Side-chain requirements of a nanobody designed against a DUF4878 domain-containing protein

The target, a DUF4878 domain-containing protein from Verrucomicrobiales, or possibly one domain of it, has the sequence MKYIQLLITLLLSGTSVLADKNEEISKHPATQVTFSYLKNAMGQDWEKAANLIEPLSLENLKTRYILKIKASSTFDEEIARVRKVDCANLREVEKLEPLDFYVRYHKGVQQRFKVDQEILDKILASLGVKLLSLAQDTVGGKEYCHILVRTRHSNGDKQISALDLVSLIKIDGTWKVTLNAQQPVVKKVESPPK

The starting nanobody has the sequence QVQLVESGGGLVQAGDSLRLSCAASGRTFSTQAIGWFRQALGKEREFVAVIIWSLGITYYTDSVKGRFTISRDNAKNTVYLQMNSLKPEDTAVYYCARFDGSFGSSLDSEEDYQYWGQGTQVTVSS

Computed backbone of the complex, before any changes:
């Protein structure tokens, strides 16, 4: 699949969109959710990013992190993990709403504030997103969409690039990001031809 | 619970071929993507290739395009990296890893992979 990286400003503004042969592909509802999710995450707007994620994914992320805290090998490691999500103890972590946990988790992972707003604004202004592949699938009666993109932005003189896979699930007619590594519904493995 | 085991490394001459294997043990080898990374002595670990189950496609870092091929055998729960036209610059420890979309979306960033093998050494002499 070959896409042109000429979708200038669509993700950053609705007021100045250059005509692009790939504009129709970028209008797919799941693609637009993907672009919004990546833009919000890139700009460290974790609340807006979290609102695009299916609730079950947020619940599972919190559960997995609590298990990680419980598996700490030392008290110092346990406390460091608790404090990463801006809590005093494990009980406080357990009481967090999943969305609040997600926000705190990402702020803690990214050490939220070595980058001032002027730098974030420049990163967002330089952000390019190239759609590389899109596939839809139905697994266990649920609709999924899997979207591969190349993101690029500038940080000073340095060009930063990432290859991003975003999976989405359709819930009540709305596409939401799913953070679970979706494992196929367990089926009998097809034998190779003899 | 999920364990990945790399094999197939070794010492070869420039221009040779080598095939690495990444076998999953335990539960079903089911995920969105499996990636290969490599780390040369004194360098940071870098992305090499990824196979994406959900899309049925593969992607490669530029330096290996046309020489390396990633593939899978679902019956054996194994991912392969076929490395052709090997160069001394390909000398590294090669790791396979399972992508975990819970921690981020970047297939070429090692931080977004949760489960890693122990690595297999590939040495390419001139």

Residues are numbered sequentially along each chain, without an antibody numbering scheme. All structures here are computer models, and every effect on binding is predicted from those models rather than measured.

The site centres on target strands bearing Leu132 to Ala135, His146, Leu148 and Ser161 to Ser167, bordered by helical residues, including Leu61, Arg64 and Tyr105, and by a loop from Leu179 to Val186. In the starting model, the binder's CDR1 lies between the strands and this loop, and CDR2 covers the surface around target Leu148. CDR3 runs alongside target Leu163 to Leu165, pairing backbone to backbone, while its Asp100 forms a salt bridge with target Arg64. Each design is made from, and compared with, the current lead, initially the starting nanobody.

The first design carries p.Ile52Met in CDR2, and its predicted binding is far weaker than that of the current lead. Binder Ile52 packs against target Leu148 and Leu165, whereas the methionine variant cannot be placed on the target with confidence. Both residues are hydrophobic, which suggests that shape matters: a compact, branched side chain may fit against the leucines better than a longer, flexible one. Ile52 is retained.

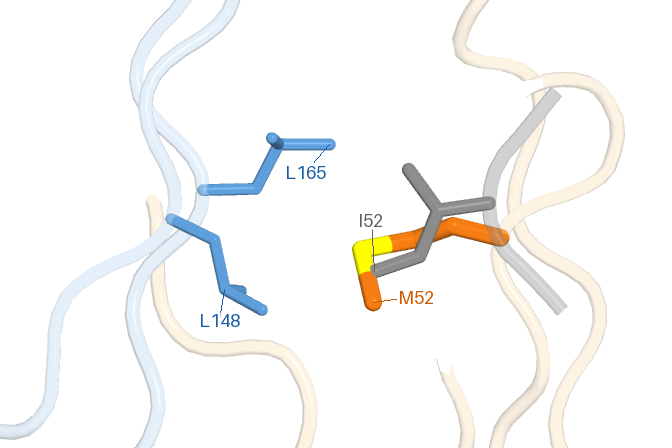
The p.Ile52Met edit beside target Leu148 and Leu165, with the old side chain in gray, the new one in orange and target residues in blue, as in all close-ups. Here and below, any dashes link polar atoms that lie close in one sampled model; the text counts only contacts that most of the models share.

The CDR3 edit p.Leu107Ile is predicted to make little difference to binding. Binder Leu107 packs on target Leu163 and Leu165 and forms a backbone hydrogen bond with Leu163. Isoleucine preserves these interactions and also reaches target Leu148, although the pose shifts. This hydrophobic surface appears to accept either isomer, and the added contact brings no evident gain. The lead keeps leucine.

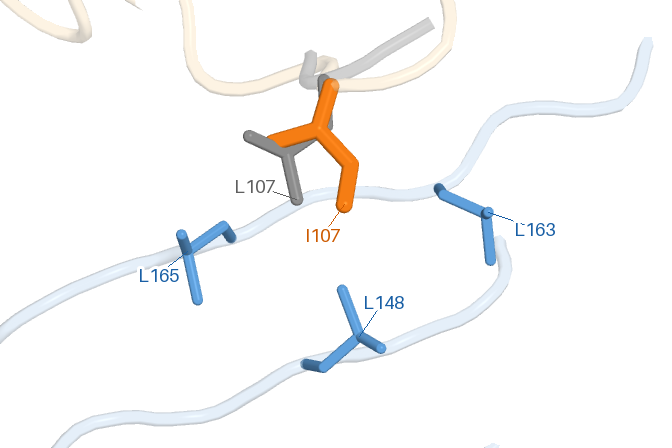
The p.Leu107Ile edit with target Leu148, Leu163 and Leu165.

The expectation for p.Tyr59Trp+p.Ser106Ala is that it greatly weakens binding. In CDR2, Tyr59 hydrogen-bonds to target Arg150 and packs on target Leu163; in CDR3, Ser106 only grazes target Ala162, Leu163 and Asp164. The variant has no reliable pose. Tryptophan replaces the phenol with a larger ring system and alanine removes the serine hydroxyl, but their effects cannot be separated. Neither edit is kept.

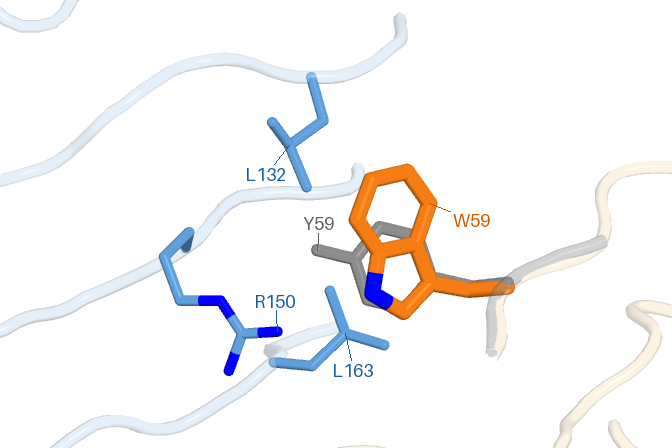
The p.Tyr59Trp edit with target Leu132, Arg150 and Leu163, the variant being laid onto the earlier design's pose.

With p.Ser54Thr in CDR2, computed binding strength seems level with the current lead. Binder Ser54 rests against target His146, and threonine does the same. The position apparently has room for an extra methyl group but draws no benefit from it, so serine stays.

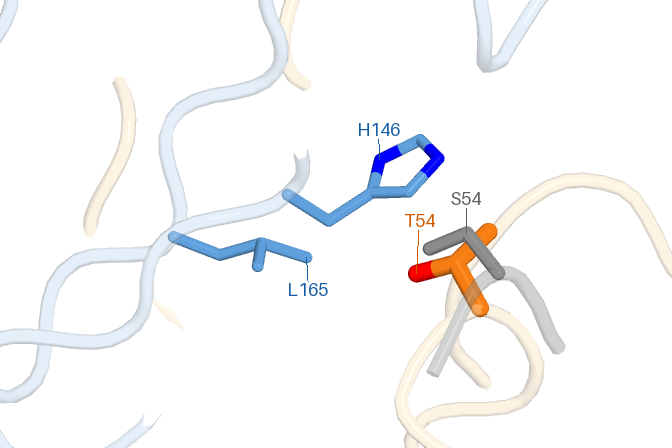
The p.Ser54Thr edit with target His146 and Leu165.

The edit p.Ser106Leu is predicted to impair binding severely. The binder's serine makes only glancing contact with target Ala162 to Asp164, yet leucine leaves the model without a dependable pose. Position 106 lies between Ser105 and Leu107, which both pair with the target backbone, so a bulky side chain here may disturb the conformation that the pairing requires. The edit is discarded.

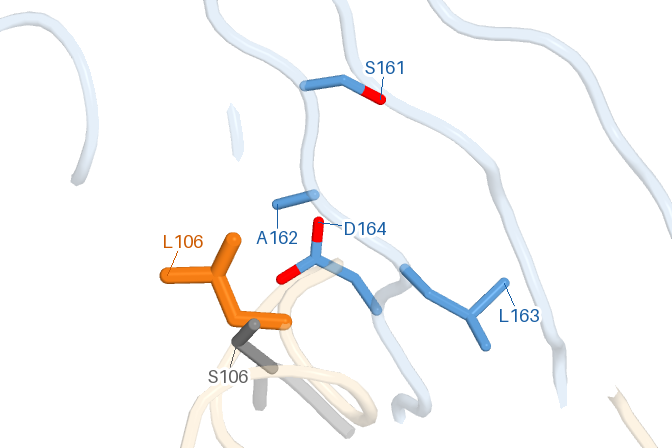
The p.Ser106Leu edit with target Ser161, Ala162, Leu163 and Asp164, the variant being laid onto the earlier design's pose.

In CDR3, p.Gly101Pro is expected to strengthen binding. Binder Gly101 scarcely meets target Leu179, whereas proline packs on both Leu179 and Ala181. Elsewhere, binder Gln32 exchanges its contact with target Ala181 for one with Gln183, and binder Leu55 loses its packing on target Ser133 and Leu134. The proline ring supplies nonpolar surface against the target loop and restricts the backbone, and either property could account for the gain. This design becomes the current lead.

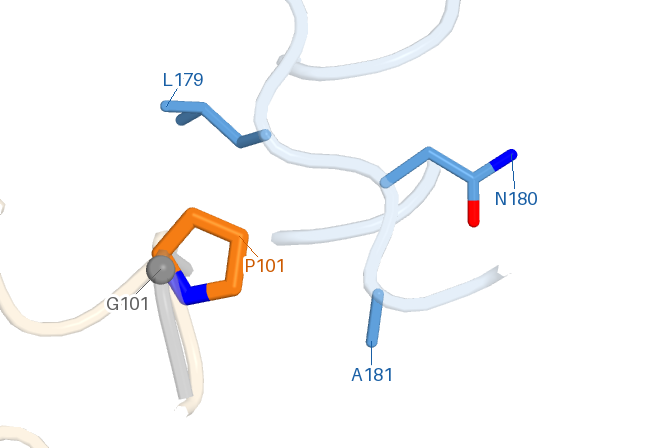
The p.Gly101Pro edit with target Leu179, Asn180 and Ala181.

Predicted binding for the p.Ser106Gly variant is lower than for the current lead. Glycine still brushes target Leu163 and Asp164 but no longer reaches Ala162, a change too small to explain the result readily. Since both enlarging and removing the side chain are unfavourable, serine may help to hold CDR3 in shape through its small size and hydroxyl group. Ser106 remains.

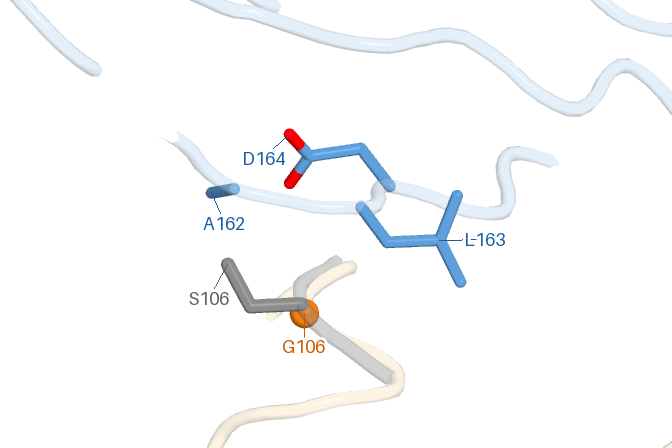
The p.Ser106Gly edit with target Ala162, Leu163 and Asp164.

The combination p.Gln32Asn+p.Ile57Leu is predicted to improve binding. In CDR1, Gln32 packs on target Leu165 and Gln183 and hydrogen-bonds to Ser167; the shorter asparagine gives these up, and its backbone instead bonds to that of target Gln182. In CDR2, residue 57 only skims target Ser133 and Leu148, whether it is isoleucine or leucine. Binder Leu55 regains target Ser133, while Pro101 loses target Ala181. A shorter amide may let CDR1 settle against the target loop, but neither edit is tested alone and neither can take the credit. Both pass into the new lead.

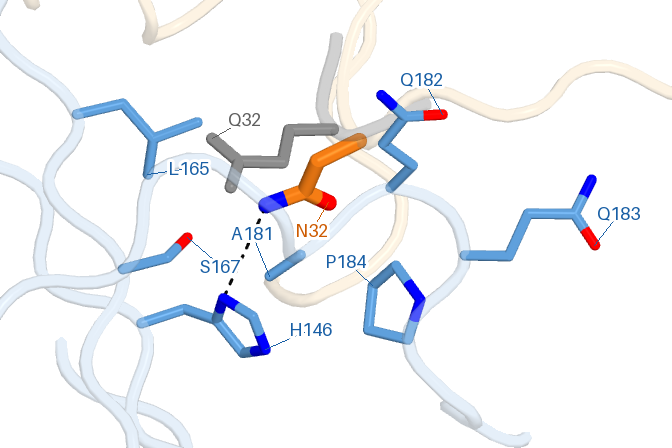
The p.Gln32Asn edit with target His146, Leu165, Ser167, Ala181, Gln182, Gln183 and Pro184.

For p.Leu55Pro+p.Ser106Glu, the prediction is a large loss of binding. Binder Leu55 spreads across target Ser133, Leu134, Ala135, His146 and Leu148, while Ser106 remains at the margin of target Ala162 to Asp164. No convincing pose emerges for the variant. Proline would shorten the hydrophobic reach of CDR2 and constrain its backbone, and glutamate would put a larger, negatively charged group near target Asp164. Either could be responsible, and both are dropped.

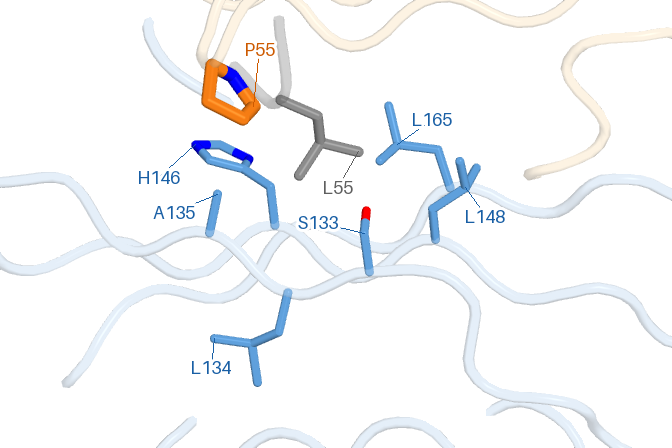
The p.Leu55Pro edit with target Ser133, Leu134, Ala135, His146, Leu148 and Leu165.

Modelled binding for the CDR1 variant p.Ser30Gly seems about equal to that of the current lead. Binder Ser30 packs on target Gln183, whereas glycine makes only faint contact with Gln182 and Gln183. This peripheral interaction apparently contributes little. With no gain from the edit, the lead is unchanged.

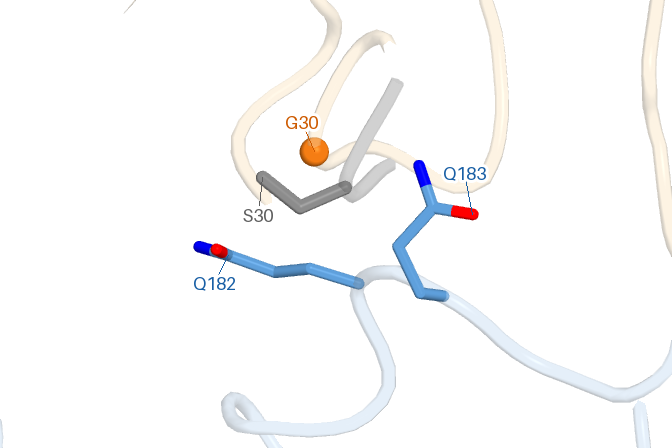
The p.Ser30Gly edit with target Gln182 and Gln183.

The edit p.Asn32Tyr is expected to reduce binding sharply. The backbone hydrogen bond from binder Asn32 to target Gln182 disappears, tyrosine packs on target His146, Leu165 and Ser167, and the pose shifts. The ring may be accommodated only by displacing the binder, so that the new packing comes at the expense of the overall fit. Asparagine is retained.

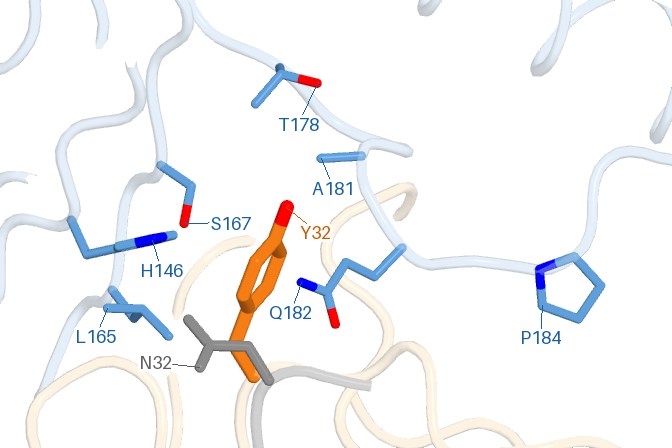
The p.Asn32Tyr edit with target His146, Leu165, Ser167, Thr178, Ala181, Gln182 and Pro184.

The prediction for p.Asp108Glu, in CDR3, is that it strengthens binding. Binder Asp108 packs on target Ala162 and Leu163 and hydrogen-bonds to the Leu163 backbone. Glutamate keeps both interactions with Leu163 and loses the one with Ala162, so the contacts do not explain the improvement. Its extra methylene may allow a more relaxed hydrogen-bond geometry with the same charge. The edit is carried forward into the current lead.

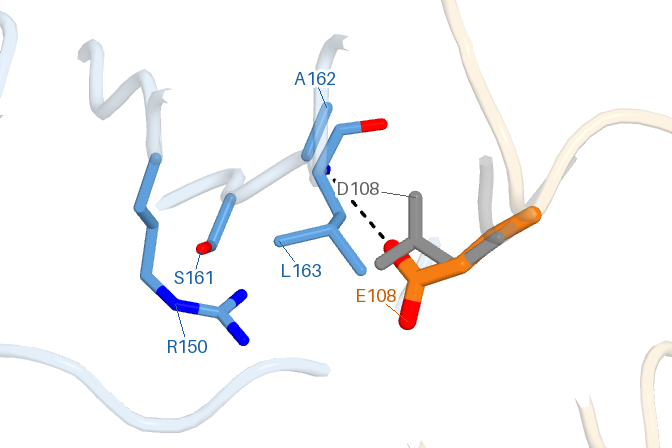
The p.Asp108Glu edit with target Arg150, Ser161, Ala162 and Leu163.

Binding of the p.Ser54Met+p.Glu108Trp variant is computed to be much weaker than that of the current lead. Binder Ser54 now touches target His146 and Pro184, of which methionine keeps only His146. Tryptophan at position 108 lies across target Ser161 to Leu163 but lacks the hydrogen bond that glutamate makes to the Leu163 backbone. Binder Asn32 also loses the hydrogen bond it has in this lead to target His146, and Leu55 loses target Leu134. Added bulk seems a poor substitute for these polar interactions, although the cost cannot be assigned to one edit. Neither is adopted.

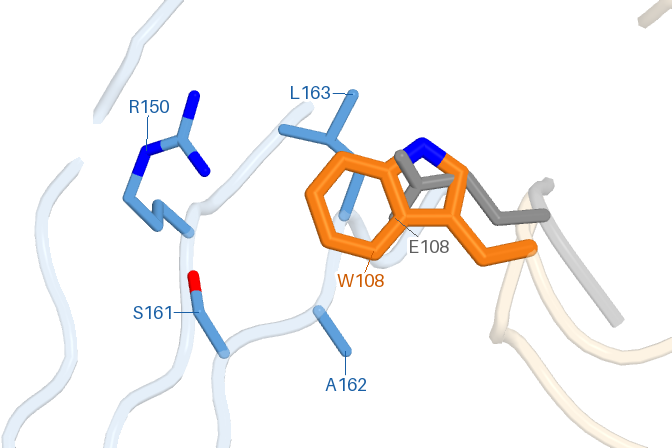
The p.Glu108Trp edit with target Arg150, Ser161, Ala162 and Leu163.

The CDR3 pair p.Phe99Asn+p.Phe103Ala is predicted to impair binding greatly. Binder Phe99 packs on target Leu165, while Phe103, in this lead, only lightly touches target Arg64, Tyr105 and His106. Neither replacement maintains contact with the target, and the binder adopts a different pose. The rings may provide hydrophobic cover, support the fold of CDR3, or both; their separate contributions are unresolved. Both phenylalanines stay.

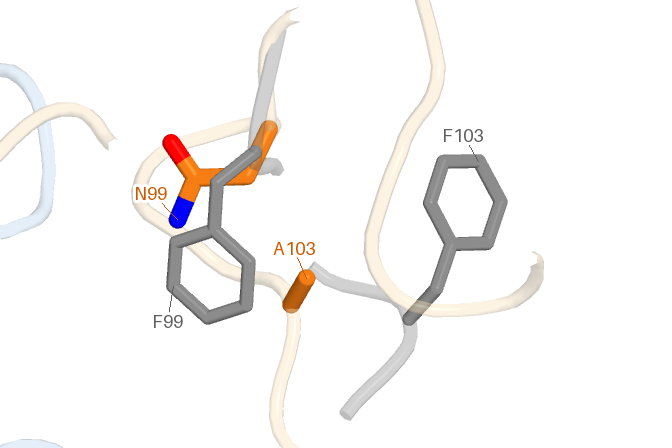
The p.Phe99Asn and p.Phe103Ala edits, with the earlier binder laid onto the variant's pose and no target residue near enough to be drawn.

The expectation for p.Asn32Phe+p.Ser105Tyr is that it weakens binding. Binder Asn32 hydrogen-bonds to target His146 and packs on Leu165; phenylalanine loses the bond and packs on target Leu165, Ser167 and Ala181. At binder position 105, tyrosine preserves the backbone pairing with target Leu165 and the packing on Asp164, and reaches target Tyr37, Leu38 and Ala41, but forfeits the serine's hydrogen bond to Asp164. The pose shifts, bringing binder Tyr59 onto target Leu132 and binder Phe103 onto target Leu61 and Tyr105. The broader packing apparently fails to repay the lost hydrogen bonds, though the two edits cannot be separated. Neither is carried forward.

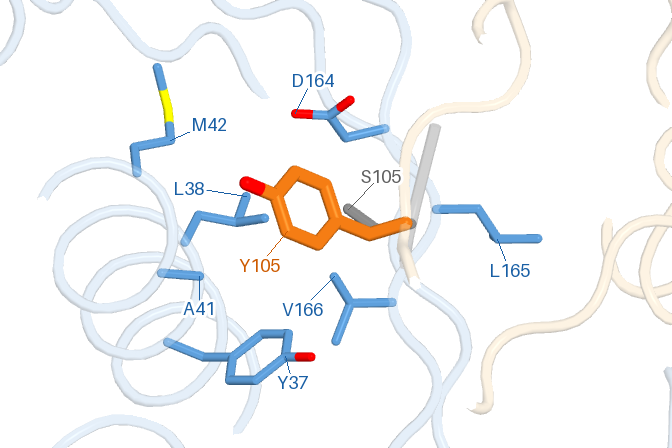
The p.Ser105Tyr edit with target Tyr37, Leu38, Ala41, Met42, Asp164, Leu165 and Val166.

The best design overall is therefore p.Gln32Asn+p.Ile57Leu+p.Gly101Pro+p.Asp108Glu. It has a confidently modelled interface and is predicted to bind far better than the starting nanobody. Its sequence is QVQLVESGGGLVQAGDSLRLSCAASGRTFSTNAIGWFRQALGKEREFVAVIIWSLGLTYYTDSVKGRFTISRDNAKNTVYLQMNSLKPEDTAVYYCARFDPSFGSSLESEEDYQYWGQGTQVTVSS

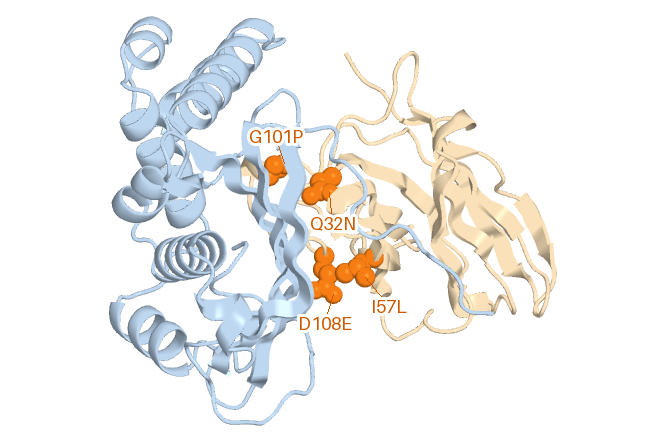
The whole final complex, with the target in pale blue, the binder in pale orange and the side chains that differ from the start as orange spheres.

Taken together, the predictions favour a binder that covers target Leu148, Leu163 and Leu165 with well-fitted hydrophobic side chains while pairing with the backbone of the latter two. On the binder, this means isoleucine at 52 and leucine or isoleucine at 107, supported by Leu55, Tyr59 and Phe99, whose importance is less certain because each is altered only alongside another edit. Proline is preferred to glycine at 101, against target Leu179. Around this core, the favoured design places a short amide at 32 near target His146, serine at 105 against target Asp164, and glutamate at 108 by the target Leu163 backbone. Binder Asp100 and Ser102 engage target Arg64, although neither is varied. Position 54 accepts serine or threonine, and position 30 serine or glycine.

The predictions argue against methionine at 52, against replacing Ser106 despite its slight contact with the target, and against removing both CDR3 phenylalanines together. They also disfavour every design that puts an aromatic ring at 32, 105 or 108, although only tyrosine at 32 is tested alone. On this surface, compact side chains that preserve the backbone pairing and the surrounding hydrogen bonds are expected to serve better than large ones that merely touch more of the target.